# Editing a minibinder against a Flavobacterium efflux pump protein

The target was an RND efflux pump membrane fusion protein barrel-sandwich domain-containing protein from Flavobacterium sp., and the sequence used may represent a single domain of it. The binding site consisted of beta strands and neighboring loops, with a mix of nonpolar, polar and acidic side chains.

Target sequence: MKNGTVSLPKAAVLSDETQEHLWIMKMTDKETAVKVPIKTGLESLGMIEILSPMLSPDDLILETGNYGLPDTAKVVIQK

Starting minibinder, 88 residues: SNPDIRVRPVYEMSPEMRELLRIAREIERVAAELGDEEAERVLEGYADQLERILEEPDKAERRRRQQELIEEMRRYLERLRRRLEAAQ

Modelled complex:
């Protein structure tokens, strides 16, 4: 088994109606999130493995408020 | 209202995390074959425990607690498998 993939809460993963296209919203700076298409692996316990792309441990992913956003979205994060 | 935008860090797919998810998937599979309605609640409990474990800042402590959860889930899976065998 290779180490190096990551998992996310399932709520962070968005899909279209057919569930053929999956994506997340990743913060690129403190007020911008961008759509990142993904491929997933294991899914259980409210978690889902991300097989691609490679994500850094420092990456921050929207879990809530992520529905219906444009491909590049201006967001406000409360401390 | 006050919409909350929450961000989460990503979580490493350690051997422990992978094993947790693998066992949980097997529990889902066996419970479905049994028609067991309780398994969803039990799995939600395990998911809650995992969420709390992931909030632990000490990496070694997270791993130890994940190992304990693995053992608990394995015992539950074994009980489900015995029930399935008895029903066949």
């Amino acid at each position: 088994m290779k180490n190096g993939t990551v998992s996310l809460p399932k709520a962070a993963v968005l899909s279209d109606e057919t569930q053929e296209h999956l994506w997340i919203m990743k913060m690129t700076d403190k007020e911008t999130a961008v759509k990142v298409p993904i491929k997933t692996g294991l899914e259980s316990l409210g978690m889902i493995e991300i097989l691609s792309p490679m994500l850094s441990p420092d990456d921050l992913i929207l879990e809530t408020g992520n529905y219906g956003l444009p491909d590049t979205a201006k967001v406000v994060i409360q401390k | 209202s006050n919409p909350d935008i929450r961000v989460r860090p990503v979580y490493e797919m350690s051997p422990e995390m992978r094993e947790l998810l693998r066992i949980a998937r097997e529990i889902e599979r066996v419970a479905a074959e049994l028609g067991d309605e309780e398994a969803e609640r039990v799995l939600e409990g395990y998911a809650d425990q995992l969420e709390r474990i992931l909030e632990e800042p000490d990496k070694a402590e997270r791993r130890r607690r994940q190992q304990e959860l693995i053992e608990e889930m394995r015992r539950y899976l074994e009980r489900l498998r015995r029930r399935l065998e008895a029903a066949q």

In the starting model, a short binder strand from Arg6 to Arg8 paired with the target strand running from Ile61 to Thr64. The binder's next loop followed target Thr5 to Ser7, and its first two helices gathered around target Leu45.

All structures and binding outcomes here came from computed models of the complex, not from measurements. A script chose the edits, building each candidate on the best design so far, called the working design.

## V10K

V10K gave a poorer predicted binder than the starting design. In the binder's loop, Val10 had nestled among target Val6, Leu8, Leu55 and Pro57. Lysine made a hydrogen bond to the backbone of target Ser56 but let go of Leu8 and Pro57. A long, charged side chain was probably a bad match for this nonpolar patch, and the edit was dropped.

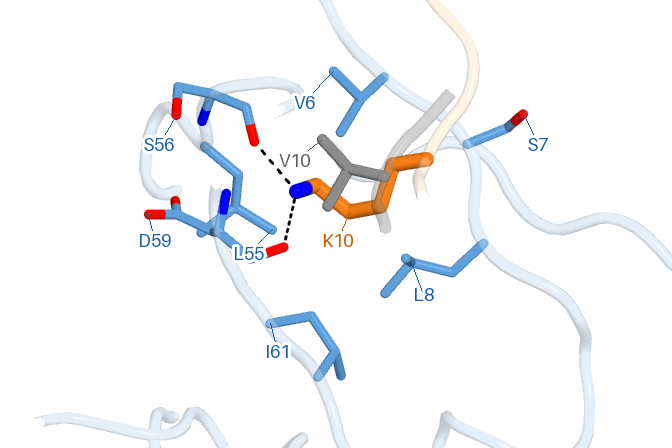
V10K, with the old side chain in gray, the new one in orange, and target residues including Val6, Leu8, Leu55 and Ser56 in blue. These views use one predicted model apiece and draw its polar contacts as dashes; only those that persist from model to model count as bonds in the text.

## E28N

E28N was computed to be about neutral. Glu28, on the binder's first helix, had hydrogen-bonded to target Ser44, whereas the shorter asparagine found no lasting partner. New hydrogen bonds from binder Leu21 and Arg25 to target Ser44 and Glu43, respectively, may have compensated. Glutamate stayed.

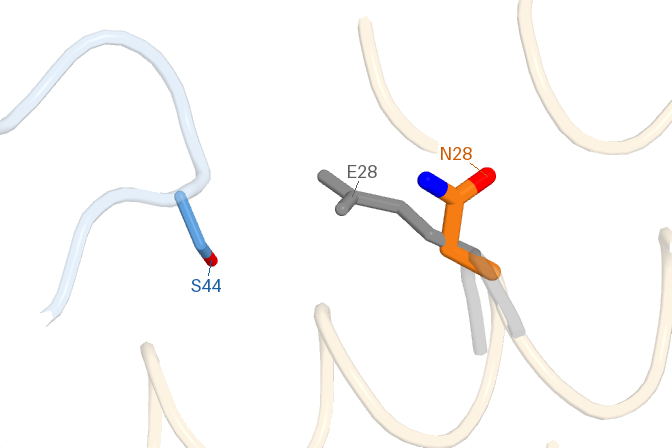
E28N beside target Ser44.

## M13G

M13G was computed to be unfavorable and was discarded. Met13 in the binder's loop had lain across target Thr5, Val6, Ser7 and Glu49. Glycine preserved the backbone hydrogen bond to Thr5 but had no side chain to cover that surface. The lost packing, perhaps together with a floppier loop, was the likely cost.

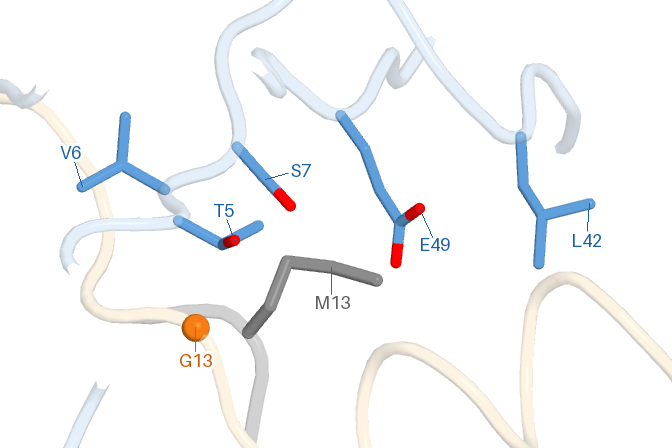
M13G with target Thr5, Val6, Ser7, Leu42 and Glu49.

## V7I

Predicted binding hardly moved with V7I. From the binder's strand, Val7 had contacted target Met27, Leu60, Ile61, Leu62 and Ile77, and isoleucine retained all but Ile61. Both residues are nonpolar and beta-branched, a shape well suited to strands, which may explain the tie. The working design kept valine.

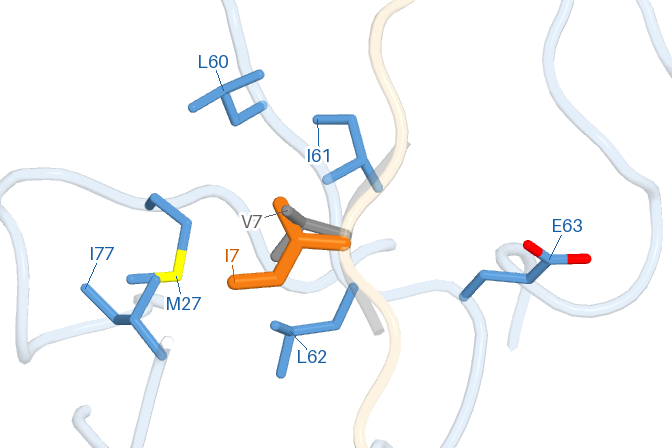
V7I among target Met27, Leu60, Ile61, Leu62 and Ile77.

## E12P

E12P produced a better predicted binder. The contacts did not explain why, since both residues at this binder loop position only grazed target Thr5 and Val6. Proline restricts the backbone and might have steadied the loop in this design. The candidate became the working design.

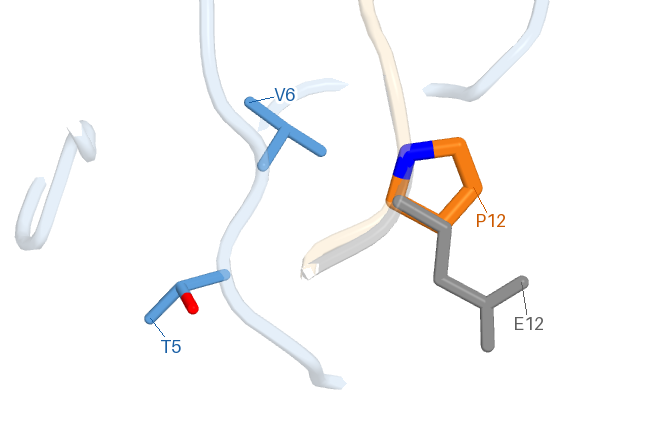
E12P near target Thr5 and Val6.

## I5L

I5L left predicted binding essentially unchanged. Just ahead of the binder's strand, leucine met the same target residues as isoleucine had: Leu62, Gly65, Val75 and Ile77. Nearby, binder Val7 lost its packing against target Leu60 through Leu62, without an evident penalty. The edit was not retained.

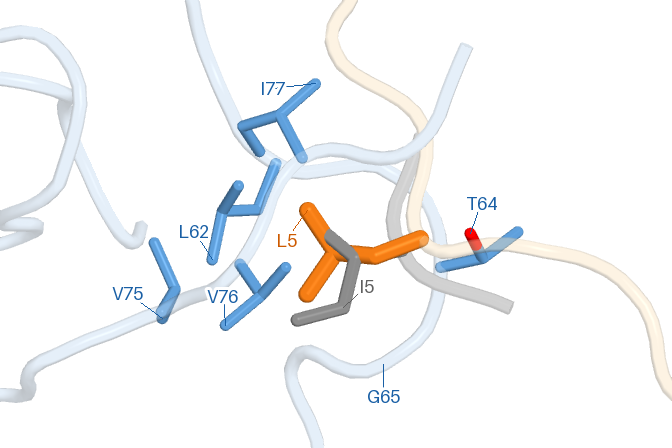
I5L against target Leu62, Gly65, Val75 and Ile77.

## R6F + Y11S + L43T

Together, R6F + Y11S + L43T were computed to make little difference. On the binder's strand, Phe6 traded arginine's salt bridge with target Glu63 for packing against Gln78 and Lys79. In the binder's loop, Ser11 gave up tyrosine's contact with target Met47, while position 43 on the second helix remained peripheral. Backbone hydrogen bonds survived at binder positions 6 and 11, suggesting that they mattered more than the side chains. None of these edits was kept.

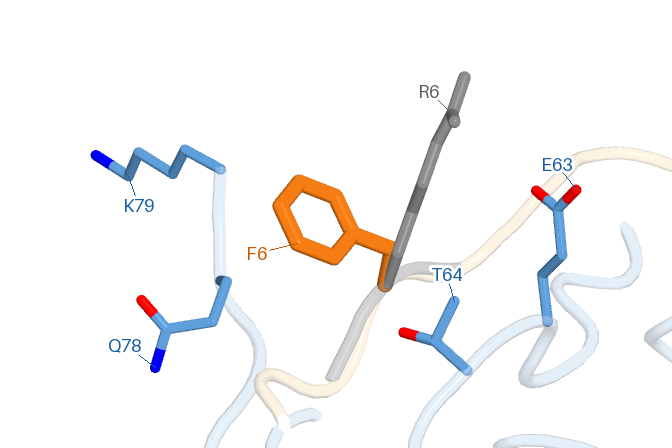
R6F with target Glu63, Thr64, Gln78 and Lys79.

## V7I + V10A + L21F

The combination V7I + V10A + L21F was computed to be favorable. Binder Ala10 gave up target Leu8 and Leu55 but held on to Val6 and Pro57, and it gained a backbone hydrogen bond with Asp59. Its smaller size may have let the loop settle closer. On the binder's first helix, Phe21 kept target Leu42 and Ser44 and exchanged Leu45 for Glu43 and Met47, plausibly through the broader reach of its ring.

V7I had been neutral alone, but no single edit could be given the credit. All three joined Pro12 in the working design.

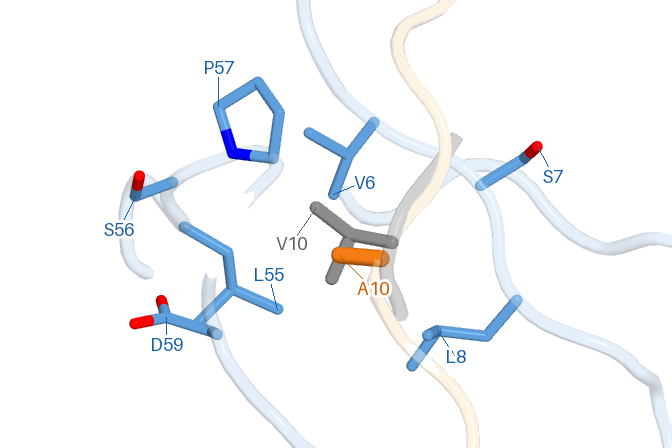
V10A with target Val6, Leu8, Leu55, Pro57 and Asp59.

## D4G

With D4G, the candidate was predicted to bind about as well as the working design. Binder Asp4, in the opening loop, had used its backbone to hydrogen-bond with target Thr64, and glycine did the same. The side chain appeared dispensable, but with nothing gained, aspartate stayed.

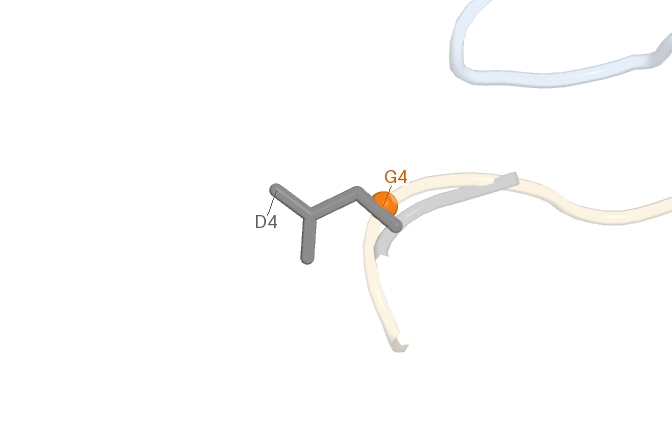
D4G, with no target residue close enough to be drawn.

## S1W + P12I + R25D

S1W + P12I + R25D made a poorer predicted binder and was set aside. At the binder's tip, Trp1 kept target Val76 but lost Gln78. Binder Ile12 kept target Pro57 but lost the Met1 contact that proline had by then acquired. On the first helix, Asp25 brought a negative charge near target Glu43, which binder Phe21 no longer contacted. Thinner packing, a looser loop or charge repulsion could each have contributed.

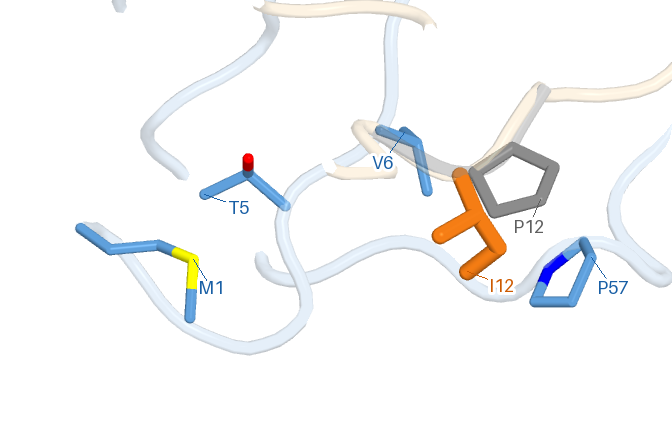
P12I near target Met1, Thr5, Val6 and Pro57.

## R74Q

R74Q had no appreciable computed effect. Neither arginine nor glutamine at this position on the binder's third helix made a persistent contact with the target, consistent with the flat result. The working design was unchanged.

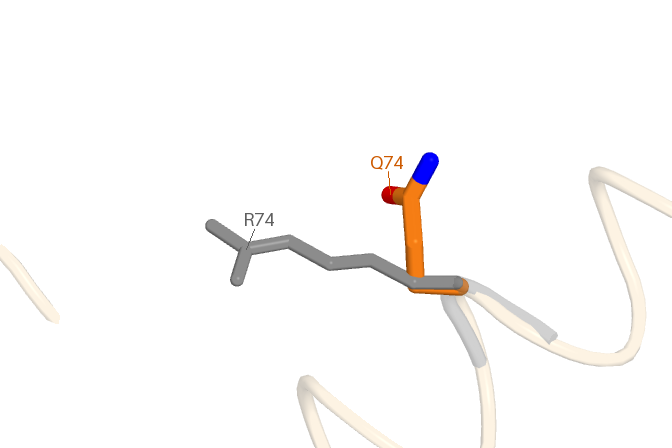
R74Q, with no target residue near enough to appear.

## Y11V

Y11V yielded a comparable predicted binder and was not adopted. Valine in the binder's loop preserved both the backbone pairing with target Ser7 and the packing against Met47. Like the earlier serine variant, it suggested that an aromatic ring was optional here.

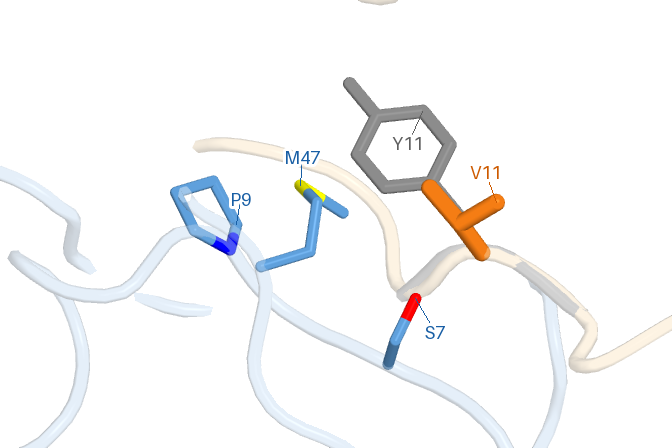
Y11V beside target Ser7, Pro9 and Met47.

## I7V + A10L + Y46W

I7V + A10L + Y46W was computed to be strongly unfavorable. Binder Leu10 reached target Leu8, Leu55 and Ile61, but surrendered Pro57 and the backbone bond with Asp59. Binder Val7 restored a previously tolerated residue, and Trp46 on the second helix, like the tyrosine before it, only brushed target Leu45. Extra bulk displacing the loop at position 10 was a plausible cause, though it was not tested alone. The candidate was discarded.

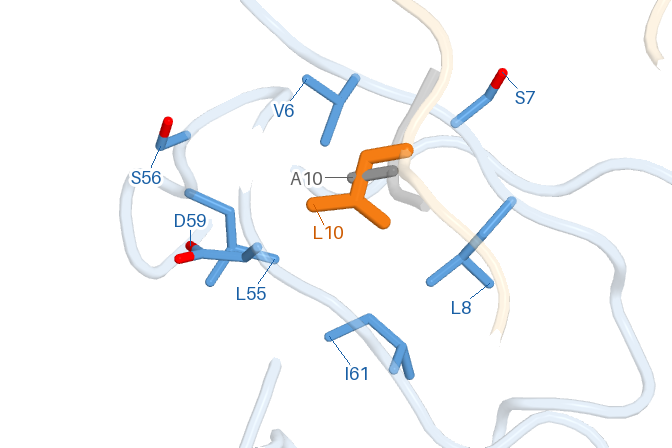
A10L among target Val6, Leu8, Leu55, Asp59 and Ile61.

## I5T + L20A + L54Y

A poorer predicted binder came from I5T + L20A + L54Y. The more polar Thr5 lost the binder's hold on target Val75, and Tyr54 on the second helix only skimmed target Met47, where leucine had packed. Binder position 20, on the first helix, stayed at the fringe of target Leu45. Weaker nonpolar packing may account for the decline, although the edits' effects could not be separated. None was carried forward.

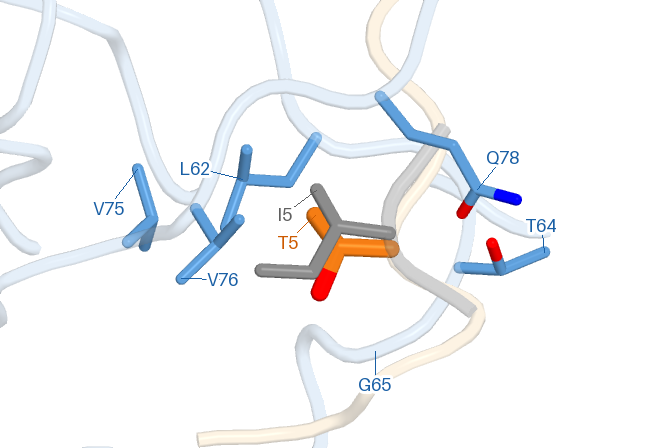
I5T near target Leu62, Thr64, Gly65, Val75 and Val76.

## A10F + P12N + F21Q

The candidate carrying A10F + P12N + F21Q was a far poorer predicted binder and was rejected. It could not be placed reliably on the target, so its contacts were unknown. Chemically, the edits put a large ring in the binder's loop, removed proline's constraint, and swapped the aromatic group facing target Leu42 and Met47 for a polar amide. Any of these might have disrupted the fit.

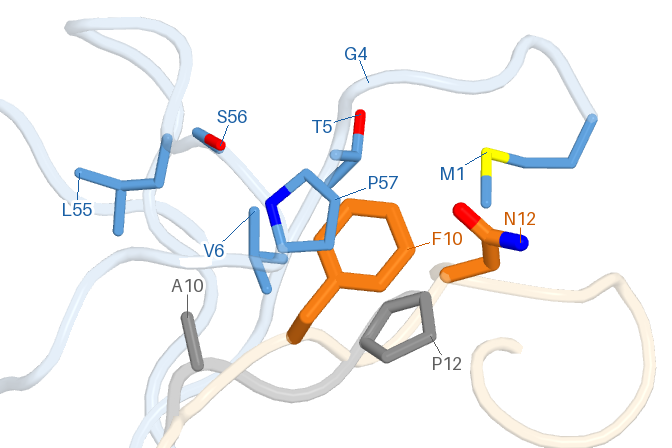
A10F and P12N with target Met1, Thr5, Val6, Leu55 and Pro57.

## A47Y

A47Y was computed to be unfavorable. Ala47 on the binder's second helix had rested against target Leu45, and tyrosine extended that contact to Gly46 and Met47. Elsewhere, however, binder Ile7 lost target Ile77 and binder Phe21 lost target Glu43. The rigid ring may have nudged the binder out of position, so that local gains came at a wider cost. Alanine stayed.

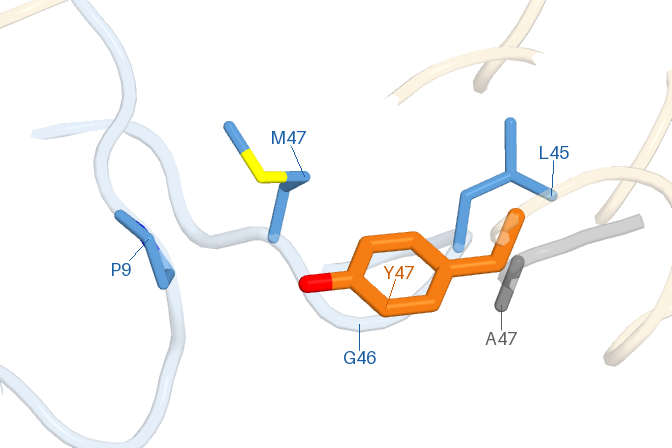
A47Y against target Pro9, Leu45, Gly46 and Met47.

## I5L + I7V + P12E

I5L + I7V + P12E came out roughly level with the working design in predicted binding and was not kept. Binder Leu5 added contacts with target Leu62 and Ile77, while binder Val7 lost target Met27 and Leu62. Glu12 in the binder's loop made only glancing contact. Gains and losses may have canceled, or proline may have mattered less in this setting than when it was introduced.

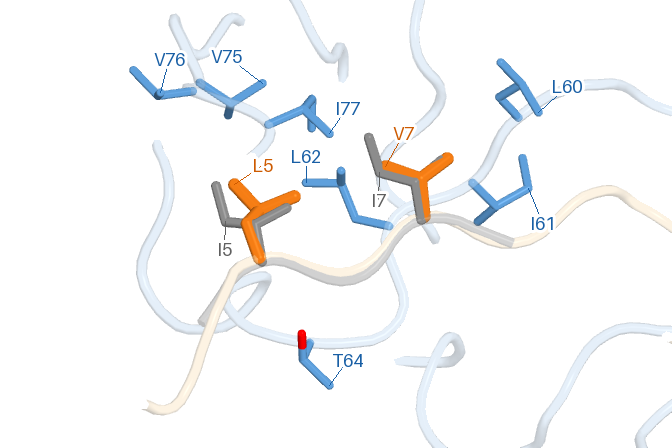
I7V and I5L with target Leu60, Leu62, Val75 and Ile77.

## M17E

M17E resulted in a much poorer predicted binder and was dropped. Met17 on the binder's first helix had scarcely reached target Ser7, and glutamate formed a hydrogen bond to it. Binder Phe21 also shifted from target Glu43 to Leu45. These modest changes did not explain so large a decline. Possibly the charge was partly shielded from water, or methionine had supported the binder's own fold.

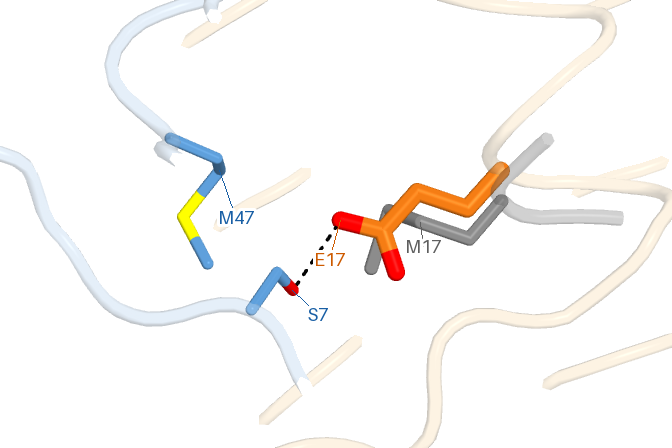
M17E near target Ser7 and Met47.

## A47R

The computed effect of A47R was negligible, and alanine was retained. Binder Arg47 kept target Leu45 and added Gly46, without the packing losses seen with tyrosine. Size alone therefore seemed not to be the problem at this position: a flexible side chain may have adapted where a stiff ring could not.

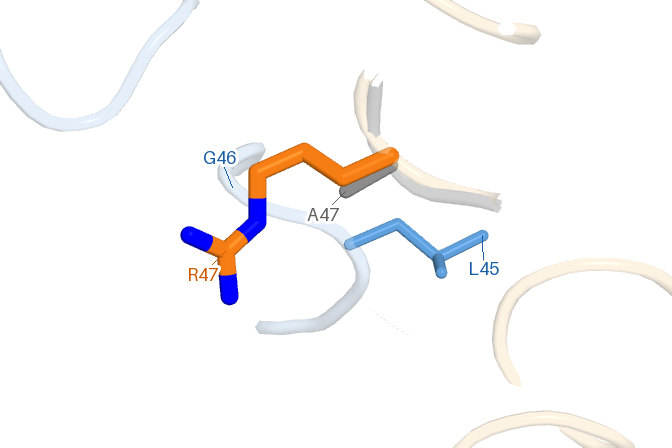
A47R beside target Leu45 and Gly46.

## The final design: V7I + V10A + E12P + L21F

The best design overall carried V7I + V10A + E12P + L21F. It was a better predicted binder than the starting design, and its interface was modelled with confidence.

Final sequence: SNPDIRIRPAYPMSPEMRELFRIAREIERVAAELGDEEAERVLEGYADQLERILEEPDKAERRRRQQELIEEMRRYLERLRRRLEAAQ

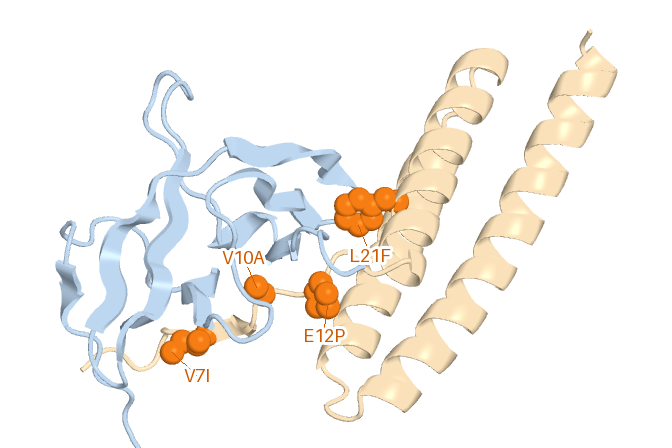
The final complex, with the target in pale blue, the binder in pale orange, and the side chains changed by V7I + V10A + E12P + L21F as orange spheres.

## What this target wants from a binder

The predictions favored a binder strand paired through its backbone with target Ile61 to Thr64. Binder position 5 accepted isoleucine or leucine, and position 7 valine or isoleucine, to cover the adjoining nonpolar surface. Binder Arg6 and Arg8 formed salt bridges with target Glu63, though Arg6 appeared replaceable and Arg8 was never varied.

In the binder's loop, the models favored a small nonpolar residue at position 10, with alanine allowing a backbone bond to target Asp59. Position 11 seemed to work mainly through its backbone. Proline at 12 helped when introduced but was not indispensable, while methionine at 13 supplied packing that glycine could not.

On the helices, the best predicted binder placed Phe21 against target Leu42 and Met47, with its own Ala24, Ala47, Leu50 and Met73 around target Leu45 and its Leu54 against target Met47.

The predictions argued against lysine at binder position 10, glycine at 13, tyrosine at 47 and especially glutamate at 17. Bulky residues at 10 and more polar ones at 5, 21 and 54 also looked risky, although that evidence came from combined edits.